# Substitutions in a minibinder against a Polyangiaceae DUF1795 domain-containing protein

Target, a DUF1795 domain-containing protein from Polyangiaceae: MPFYHTQEAGFDIPAGWTDGSVNMLEYRRPEGLMRLVLARTPEGGKALSALVEARLVEQRRQLPFYELTRRAEALTAGVPSIETVATFREGDQVSYQRSLCLVFKPSFLVLAVHGPVALQADLDAMFEQAVTTLRPRPRGN

Starting binder: MDGVRVFNVRFLMPDDPENREEEYREFARRFSREYSRRTGDSSAASISKLLLIAASGPEMAAALAALKAEQ

Predicted complex (target, then binder):
Amino acid sequence: MPFYHTQEAGFDIPAGWTDGSVNMLEYRRPEGLMRLVLARTPEGGKALSALVEARLVEQRRQLPFYELTRRAEALTAGVPSIETVATFREGDQVSYQRSLCLVFKPSFLVLAVHGPVALQADLDAMFEQAVTTLRPRPRGN
Amino acid sequence: MDGVRVFNVRFLMPDDPENREEEYREFARRFSREYSRRTGDSSAASISKLLLIAASGPEMAAALAALKAEQ
């Protein structure tokens, strides 16, 4: 019986169920909203690179003037990861997105920051603090 | 007067492949409603972009695309 953790408690869930929850922290600045997001979907037996490329295809299709400016492979907490950096338009402003993608079976995880490009330095600082302190929980508890 | 906000929208996906796409769509609707309710921001375009930024796999991205087409 798999054990599921929330911030407040833990409990058993049925086998075969997966967590697709979204966690988002928003911080208001005069330039706009800064966000830190953690999202997860089933990895579905797919390689990390295939999952990332599928995500990039959809973001390119959906986000106005999407420009991928960096894609890099790395290790995060000893686990293979892919980092992407992109910009896109939101109304009159250009938004900055920096994402870390990795597989912790059974999940494909994305940890991302998002906000106005004018706040890129602050967004990078927030991203780097989250990534360097990231500690995966062992599966099965 | 809003400052720092925390959103945790839980979505536990049952092992039900026949309803998987509809479950992702219902999650996207719920996320949008919760975000609008808590922030006072009802902009569907902004909420859709947030969900795309959060989208972490092709099933979620497909559900978000289908939801945008409904709006």

All structures and binding effects described here are computed predictions rather than experimental measurements.

## Design 1: tyrosine 35 to arginine, lysine 68 to arginine

With these substitutions, binding is expected to decrease relative to the starting design, which remains the current lead. Tyr35, in the binder's first helix, packs against target Met24 and Glu26 and hydrogen-bonds to target Glu26 and Arg35. Lys68, in the third helix, has no persistent contact. The variant yields no reliable model of the complex. Losing the ring and placing a positive charge near target Arg35 may be responsible, but the substitutions are not tested separately.

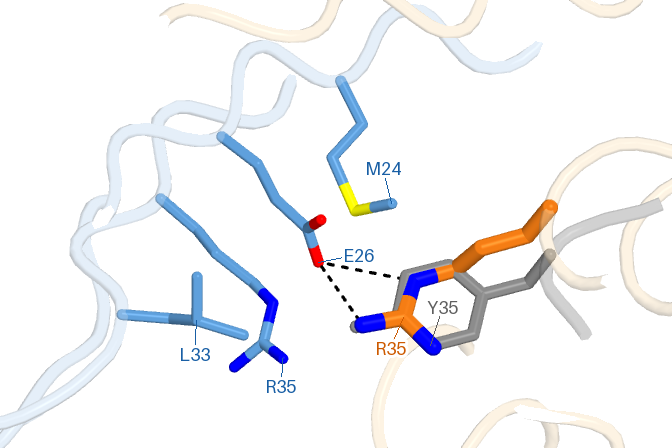
Tyrosine 35 to arginine near target Met24, Glu26 and Arg35, with the old side chain in gray, the new one in orange and target residues in blue. The close-ups each come from a single predicted structure, whose polar contacts are dashed; the text counts only contacts that most of the models share.

## Design 2: phenylalanine 7 to methionine, leucine 12 to tyrosine

This variant is predicted to lower affinity and is not retained. Phe7, on the binder's first strand, pairs its backbone with target Met24 and packs against it. Leu12, on the second strand, rests on target Tyr4, Trp17 and Asp19. The variant cannot be placed with confidence, so it is unclear whether the flexible methionine or the bulkier tyrosine is at fault.

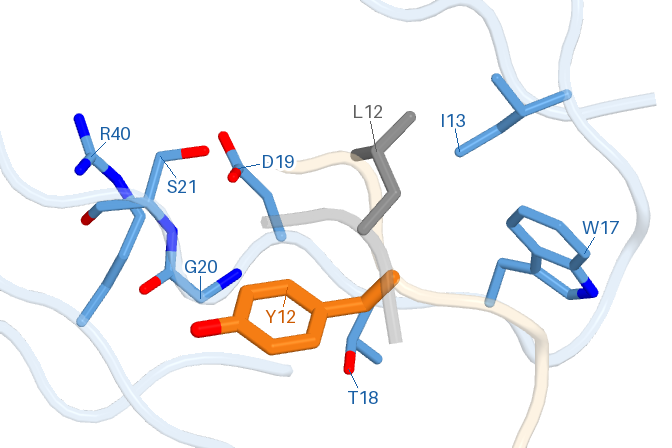
Leucine 12 to tyrosine, overlaid on the earlier design's pose, near target Ile13, Trp17 and Asp19.

## Design 3: isoleucine 53 to threonine

Threonine here leaves a design predicted to bind much like the current lead, which is kept. Ile53, in the binder's second helix, packs against target Phe88 and His114, while its backbone hydrogen-bonds to target Arg55. Thr53 keeps that bond and the Phe88 contact, exchanging His114 for target Leu63. Both side chains branch at the beta carbon, and this shared shape may explain why the added polarity is tolerated.

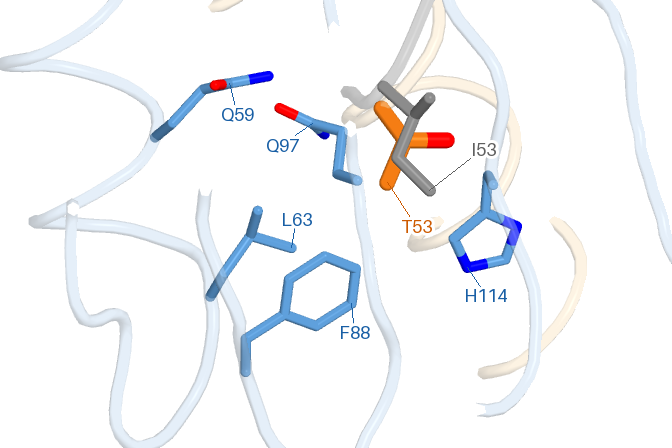
Isoleucine 53 to threonine among target Leu63, Phe88 and His114.

## Design 4: phenylalanine 11 to tyrosine, methionine 13 to isoleucine

For this pair, computed binding is essentially unchanged, and the lead stays the same. Binder loop residue 11 keeps its backbone bonds to target Gly20 and Ser21, pairing more fully with the latter. On the second strand, Ile13 preserves methionine's backbone pairing with target Thr18 and packing on Pro42, and also reaches Gly20. Reliance on main-chain bonds probably makes this stretch tolerant of conservative changes.

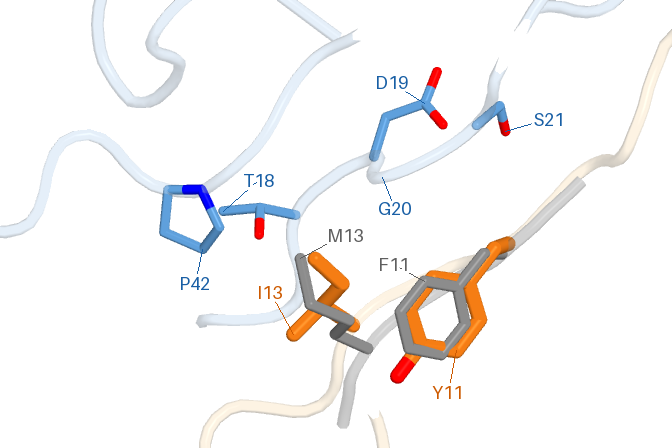
Phenylalanine 11 to tyrosine and methionine 13 to isoleucine beside target Thr18, Gly20, Ser21 and Pro42.

## Design 5: phenylalanine 7 to asparagine, leucine 50 to phenylalanine

Once both substitutions are made, binding is expected to fall, and the lead is unchanged. Binder Phe7 and Leu50, the latter in the second helix, both pack against target Met24, and Leu50 also meets target Arg35. No dependable complex is obtained. Asparagine may cover the methionine poorly, or phenylalanine at position 50 may crowd it.

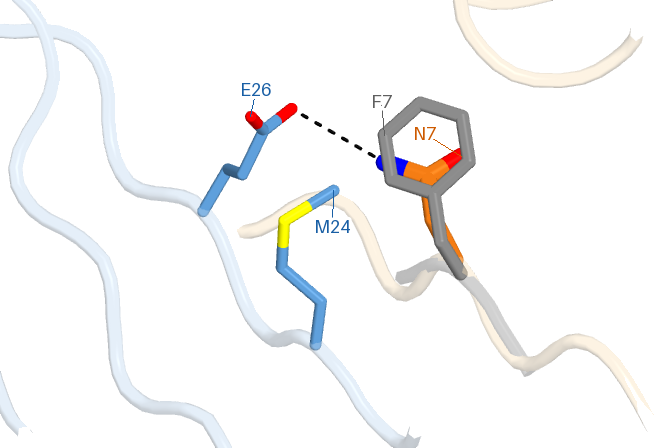
Phenylalanine 7 to asparagine beside target Met24 and Glu26.

## Design 6: phenylalanine 27 to leucine, serine 46 to glutamate

This variant is predicted to enhance affinity and becomes the current lead. Leu27, in the binder's first helix, packs on target Val22 as phenylalanine did. In the second helix, Ser46 has no stable contact, whereas Glu46 forms a salt bridge with target Arg35, despite lying near the like-charged target Glu90. Binder Lys49 now packs on target Phe88 and His114 and also approaches Arg35. The salt bridge is a plausible source of the gain, although a contribution from Leu27 cannot be excluded.

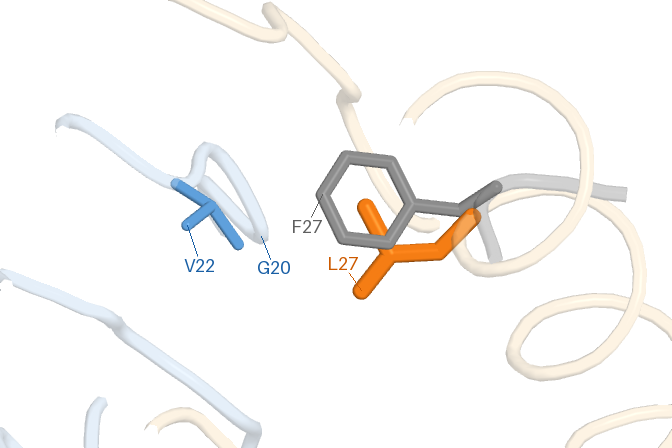
Phenylalanine 27 to leucine near target Gly20 and Val22.

## Design 7: methionine 1 to leucine, glycine 3 to serine

These exchanges give a design predicted to bind about as well as the current lead, and they are not carried forward. Both lie in the binder's N-terminal loop. Leu1 packs against target Arg29, where methionine has no lasting contact. Ser3 loses glycine's backbone pairing with target Arg28 and only grazes Glu26, Tyr27 and Arg28. The changes may offset each other, or both may matter little.

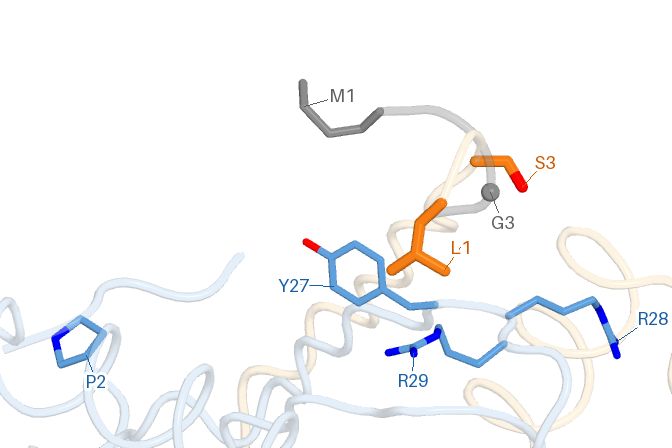
Methionine 1 to leucine and glycine 3 to serine near target Tyr27, Arg28 and Arg29.

## Design 8: glycine 3 to aspartate, alanine 55 to isoleucine

Relative to the current lead, predicted binding improves greatly, and this design takes its place. Asp3 gives up the backbone pairing with target Arg28 and makes only glancing contact. In the loop after the binder's second helix, Ala55 scarcely reaches target Thr41 and Arg55, whereas Ile55 packs against Thr41. Elsewhere, binder Asp15 gains backbone pairing with target Gly16, while binder Tyr24 leaves Thr41 and binder Arg10 loses its salt bridge to target Glu8. The larger hydrophobic side chain may fill space that alanine leaves empty, but neither substitution is isolated.

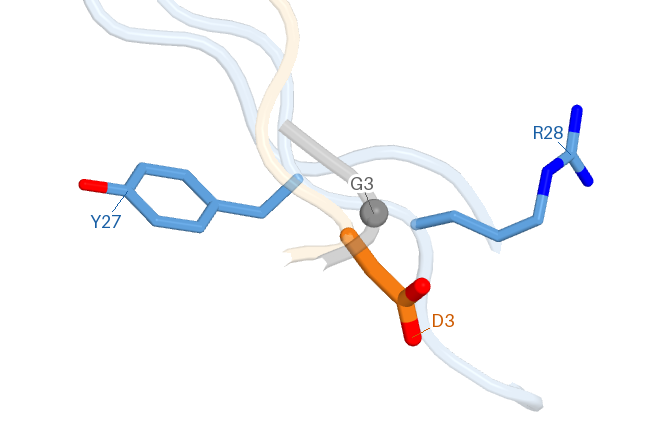
Glycine 3 to aspartate beside target Tyr27 and Arg28.

## Design 9: isoleucine 53 to alanine

With alanine at this position, binding is expected to decrease, so isoleucine stays. In the current lead, binder Ile53 packs against target Phe88, Gln97 and His114. Ala53 retains only the backbone bond to target Arg55. Since threonine is tolerated, the site appears to need a side chain large enough to reach Phe88, though not necessarily a purely hydrophobic one.

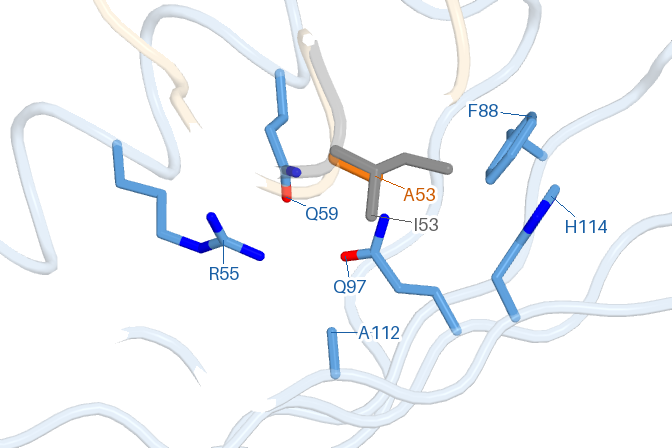
Isoleucine 53 to alanine near target Arg55, Phe88, Gln97 and His114.

## Design 10: arginine 20 to valine, proline 58 to tyrosine

This variant is predicted to preserve affinity and does not displace the lead. In the binder's first helix, Val20 loses arginine's packing on target Pro42. In the third helix, Pro58 only brushes target Glu58, and Tyr58 does little more against target Glu58 and Arg61. Both positions seem peripheral, with the added ring finding no surface to bury.

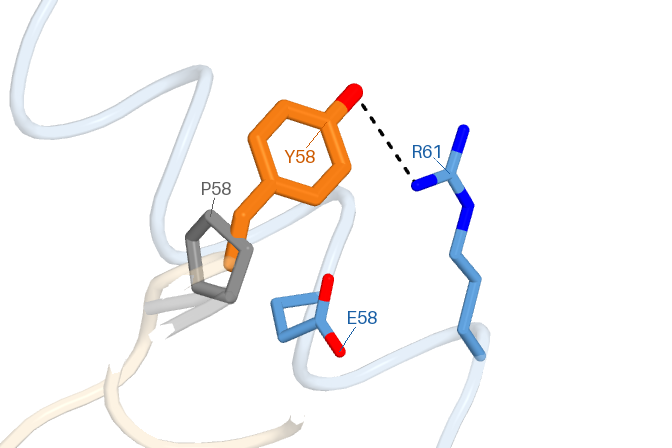
Proline 58 to tyrosine near target Glu58 and Arg61.

## Design 11: valine 4 to threonine, serine 56 to asparagine

Introducing this pair gives a much weaker predicted binder, and the lead is retained. Val4, in the binder's N-terminal loop, packs on target Tyr27, which the more polar Thr4 hardly reaches. Binder loop residue Ser56, which contacts target Thr41 in the starting design, hydrogen-bonds in the current lead to Arg55 and Gln59 on a target helix. Asn56 packs against these residues without bonding to them. Either loss could contribute.

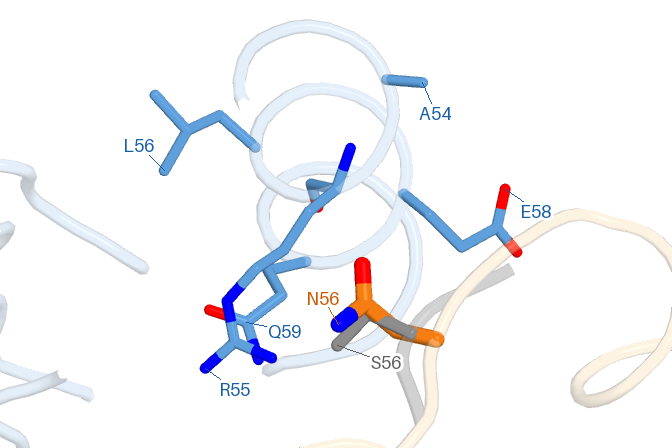
Serine 56 to asparagine beside target Arg55, Glu58 and Gln59.

## Design 12: serine 56 to glycine

Computed binding deteriorates relative to the current lead, and serine is kept. Binder Gly56 loses the hydrogen bonds to target Arg55 and Gln59 and makes no sustained contact. Farther away, binder Phe11 loses its backbone bonds to target Ser21. Neither glycine nor asparagine reproduces serine's bonding, suggesting that a small hydroxyl side chain suits this polar site. Glycine may also loosen the loop.

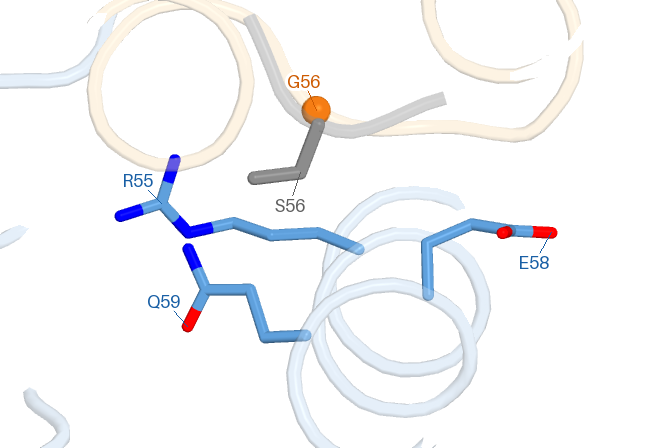
Serine 56 to glycine near target Arg55, Glu58 and Gln59.

## Design 13: leucine 50 to valine

With this substitution, binding is expected to increase, and the design becomes the current lead. Binder Val50 packs against target Met24 and Arg35, just as leucine does. Binder Leu12 gains contact with target Ile13, while binder Lys49 loses contact with target His114. These contacts do not clearly explain the gain. A shorter side chain may let the helix sit more comfortably, which would fit the predicted decline with Phe50, although that design also changes position 7.

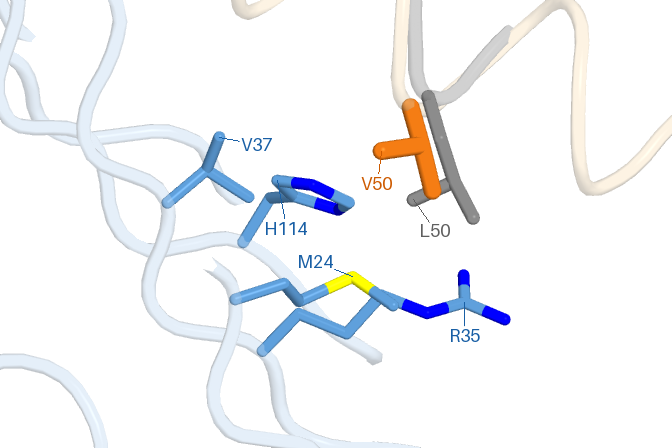
Leucine 50 to valine among target Met24, Arg35, Val37 and His114.

## Design 14: glutamate 21 to isoleucine, lysine 49 to phenylalanine

This variant is predicted to lower affinity sharply and is set aside. Glu21, in the binder's first helix, has no regular target contact. Lys49, in the second helix, packs on target Phe88 and forms a salt bridge with Glu90, despite the nearby positive charge of target Arg35. The variant has no trustworthy bound arrangement. Phenylalanine cannot supply the salt bridge, a plausible cause, though Ile21 might also affect the binder's fold.

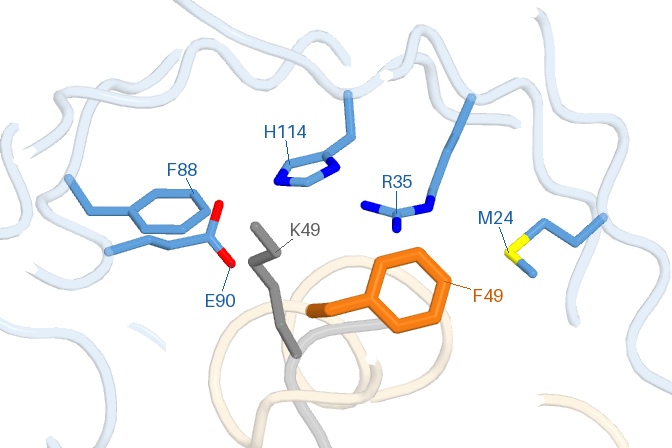
Lysine 49 to phenylalanine near target Arg35, Phe88 and Glu90.

## Design 15: lysine 49 to phenylalanine, isoleucine 53 to alanine

Together these substitutions yield a far weaker predicted binder, leaving the lead in place. Binder Phe49 packs against target Leu63 and Glu90 but loses the salt bridge and the Phe88 contact. Binder Ala53 makes only backbone bonds, to target Arg55 and Gln59, so neither position now packs on Phe88. The decline exceeds that for Ala53 alone on an earlier lead, suggesting that replacing the lysine carries its own cost.

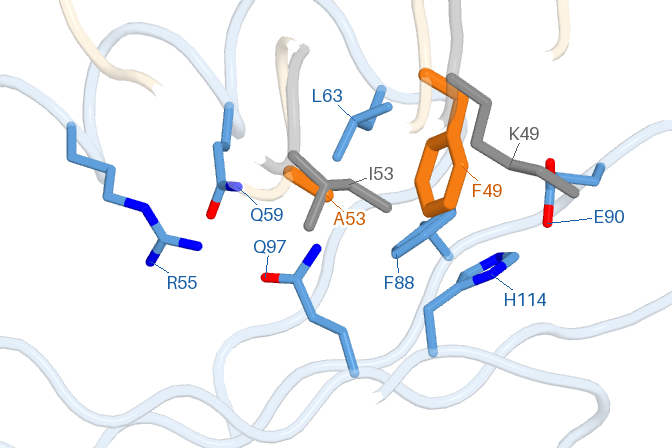
Lysine 49 to phenylalanine and isoleucine 53 to alanine near target Leu63, Phe88, Glu90 and His114.

## Design 16: isoleucine 53 to threonine, glycine 57 to serine

Predicted binding holds about level with the current lead, which is retained. Binder Thr53 keeps the packing on target Phe88 and Gln97, adds Leu63, and hydrogen-bonds to His114 in place of packing against it. Its backbone bonds to target Gln59 as well as Arg55. Binder loop residue 57 only skims target Glu58, whether glycine or serine. As in design 3, threonine appears to occupy the site adequately, with no net advantage.

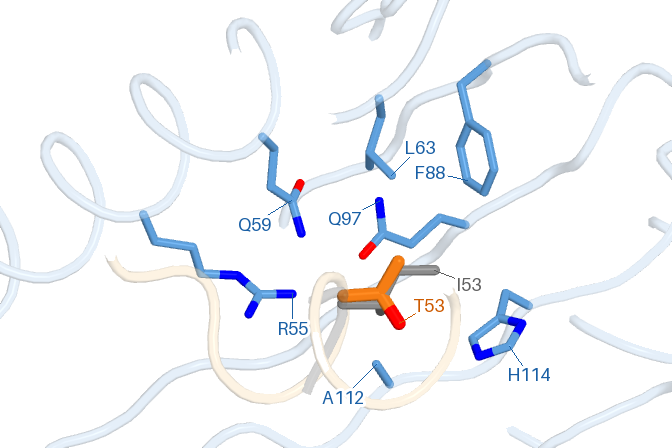
Isoleucine 53 to threonine among target Leu63, Phe88, Gln97 and His114.

## The resulting binder

Design 13 is the best overall: MDDVRVFNVRFLMPDDPENREEEYRELARRFSREYSRRTGDSSAAEISKVLLIAISGPEMAAALAALKAEQ

It carries glycine 3 to aspartate, phenylalanine 27 to leucine, serine 46 to glutamate, leucine 50 to valine and alanine 55 to isoleucine. It is predicted to bind far better than the starting design, and its interface is modelled with confidence.

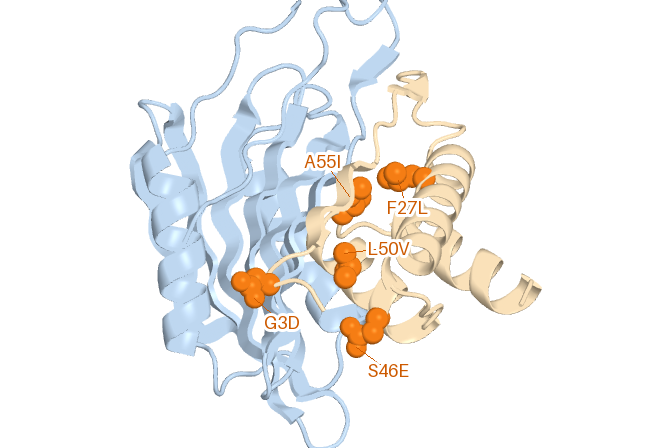
The final complex, with the target in pale blue, the binder in pale orange and side chains that differ from the start as orange spheres.

## What the predictions favor at this target

The predictions favor a binder whose backbone, from Arg5 to Asp15, pairs along the target segment from Gly16 to Glu26. Conservative changes at binder positions 11 and 13 are tolerated. Nonpolar and aromatic side chains cover the adjoining surface: binder Val4 on target Tyr27, Leu12 on target Trp17, Leu27 and Phe31 on target Val22, and Phe7 and Tyr35 on target Met24. Designs replacing binder Val4, Phe7, Leu12 or Tyr35 all lose predicted affinity, though each contains another substitution.

In the binder's second helix, the favored arrangement is an acidic residue at position 46 facing target Arg35, lysine at 49 facing target Glu90, compact valine at 50, and isoleucine or threonine at 53 against target Phe88. The following loop appears best served by isoleucine at 55, packing on target Ala39 and Thr41, and serine at 56, bonding to target Arg55 and Gln59. Support is most direct at positions 50, 53 and 56, where single substitutions are tested.

The changes tried at binder positions 1, 20, 57 and 58 bring no predicted benefit. The predictions argue against alanine at 53 and glycine at 56 and, less directly, against asparagine at 56 and phenylalanine at 49 or 50.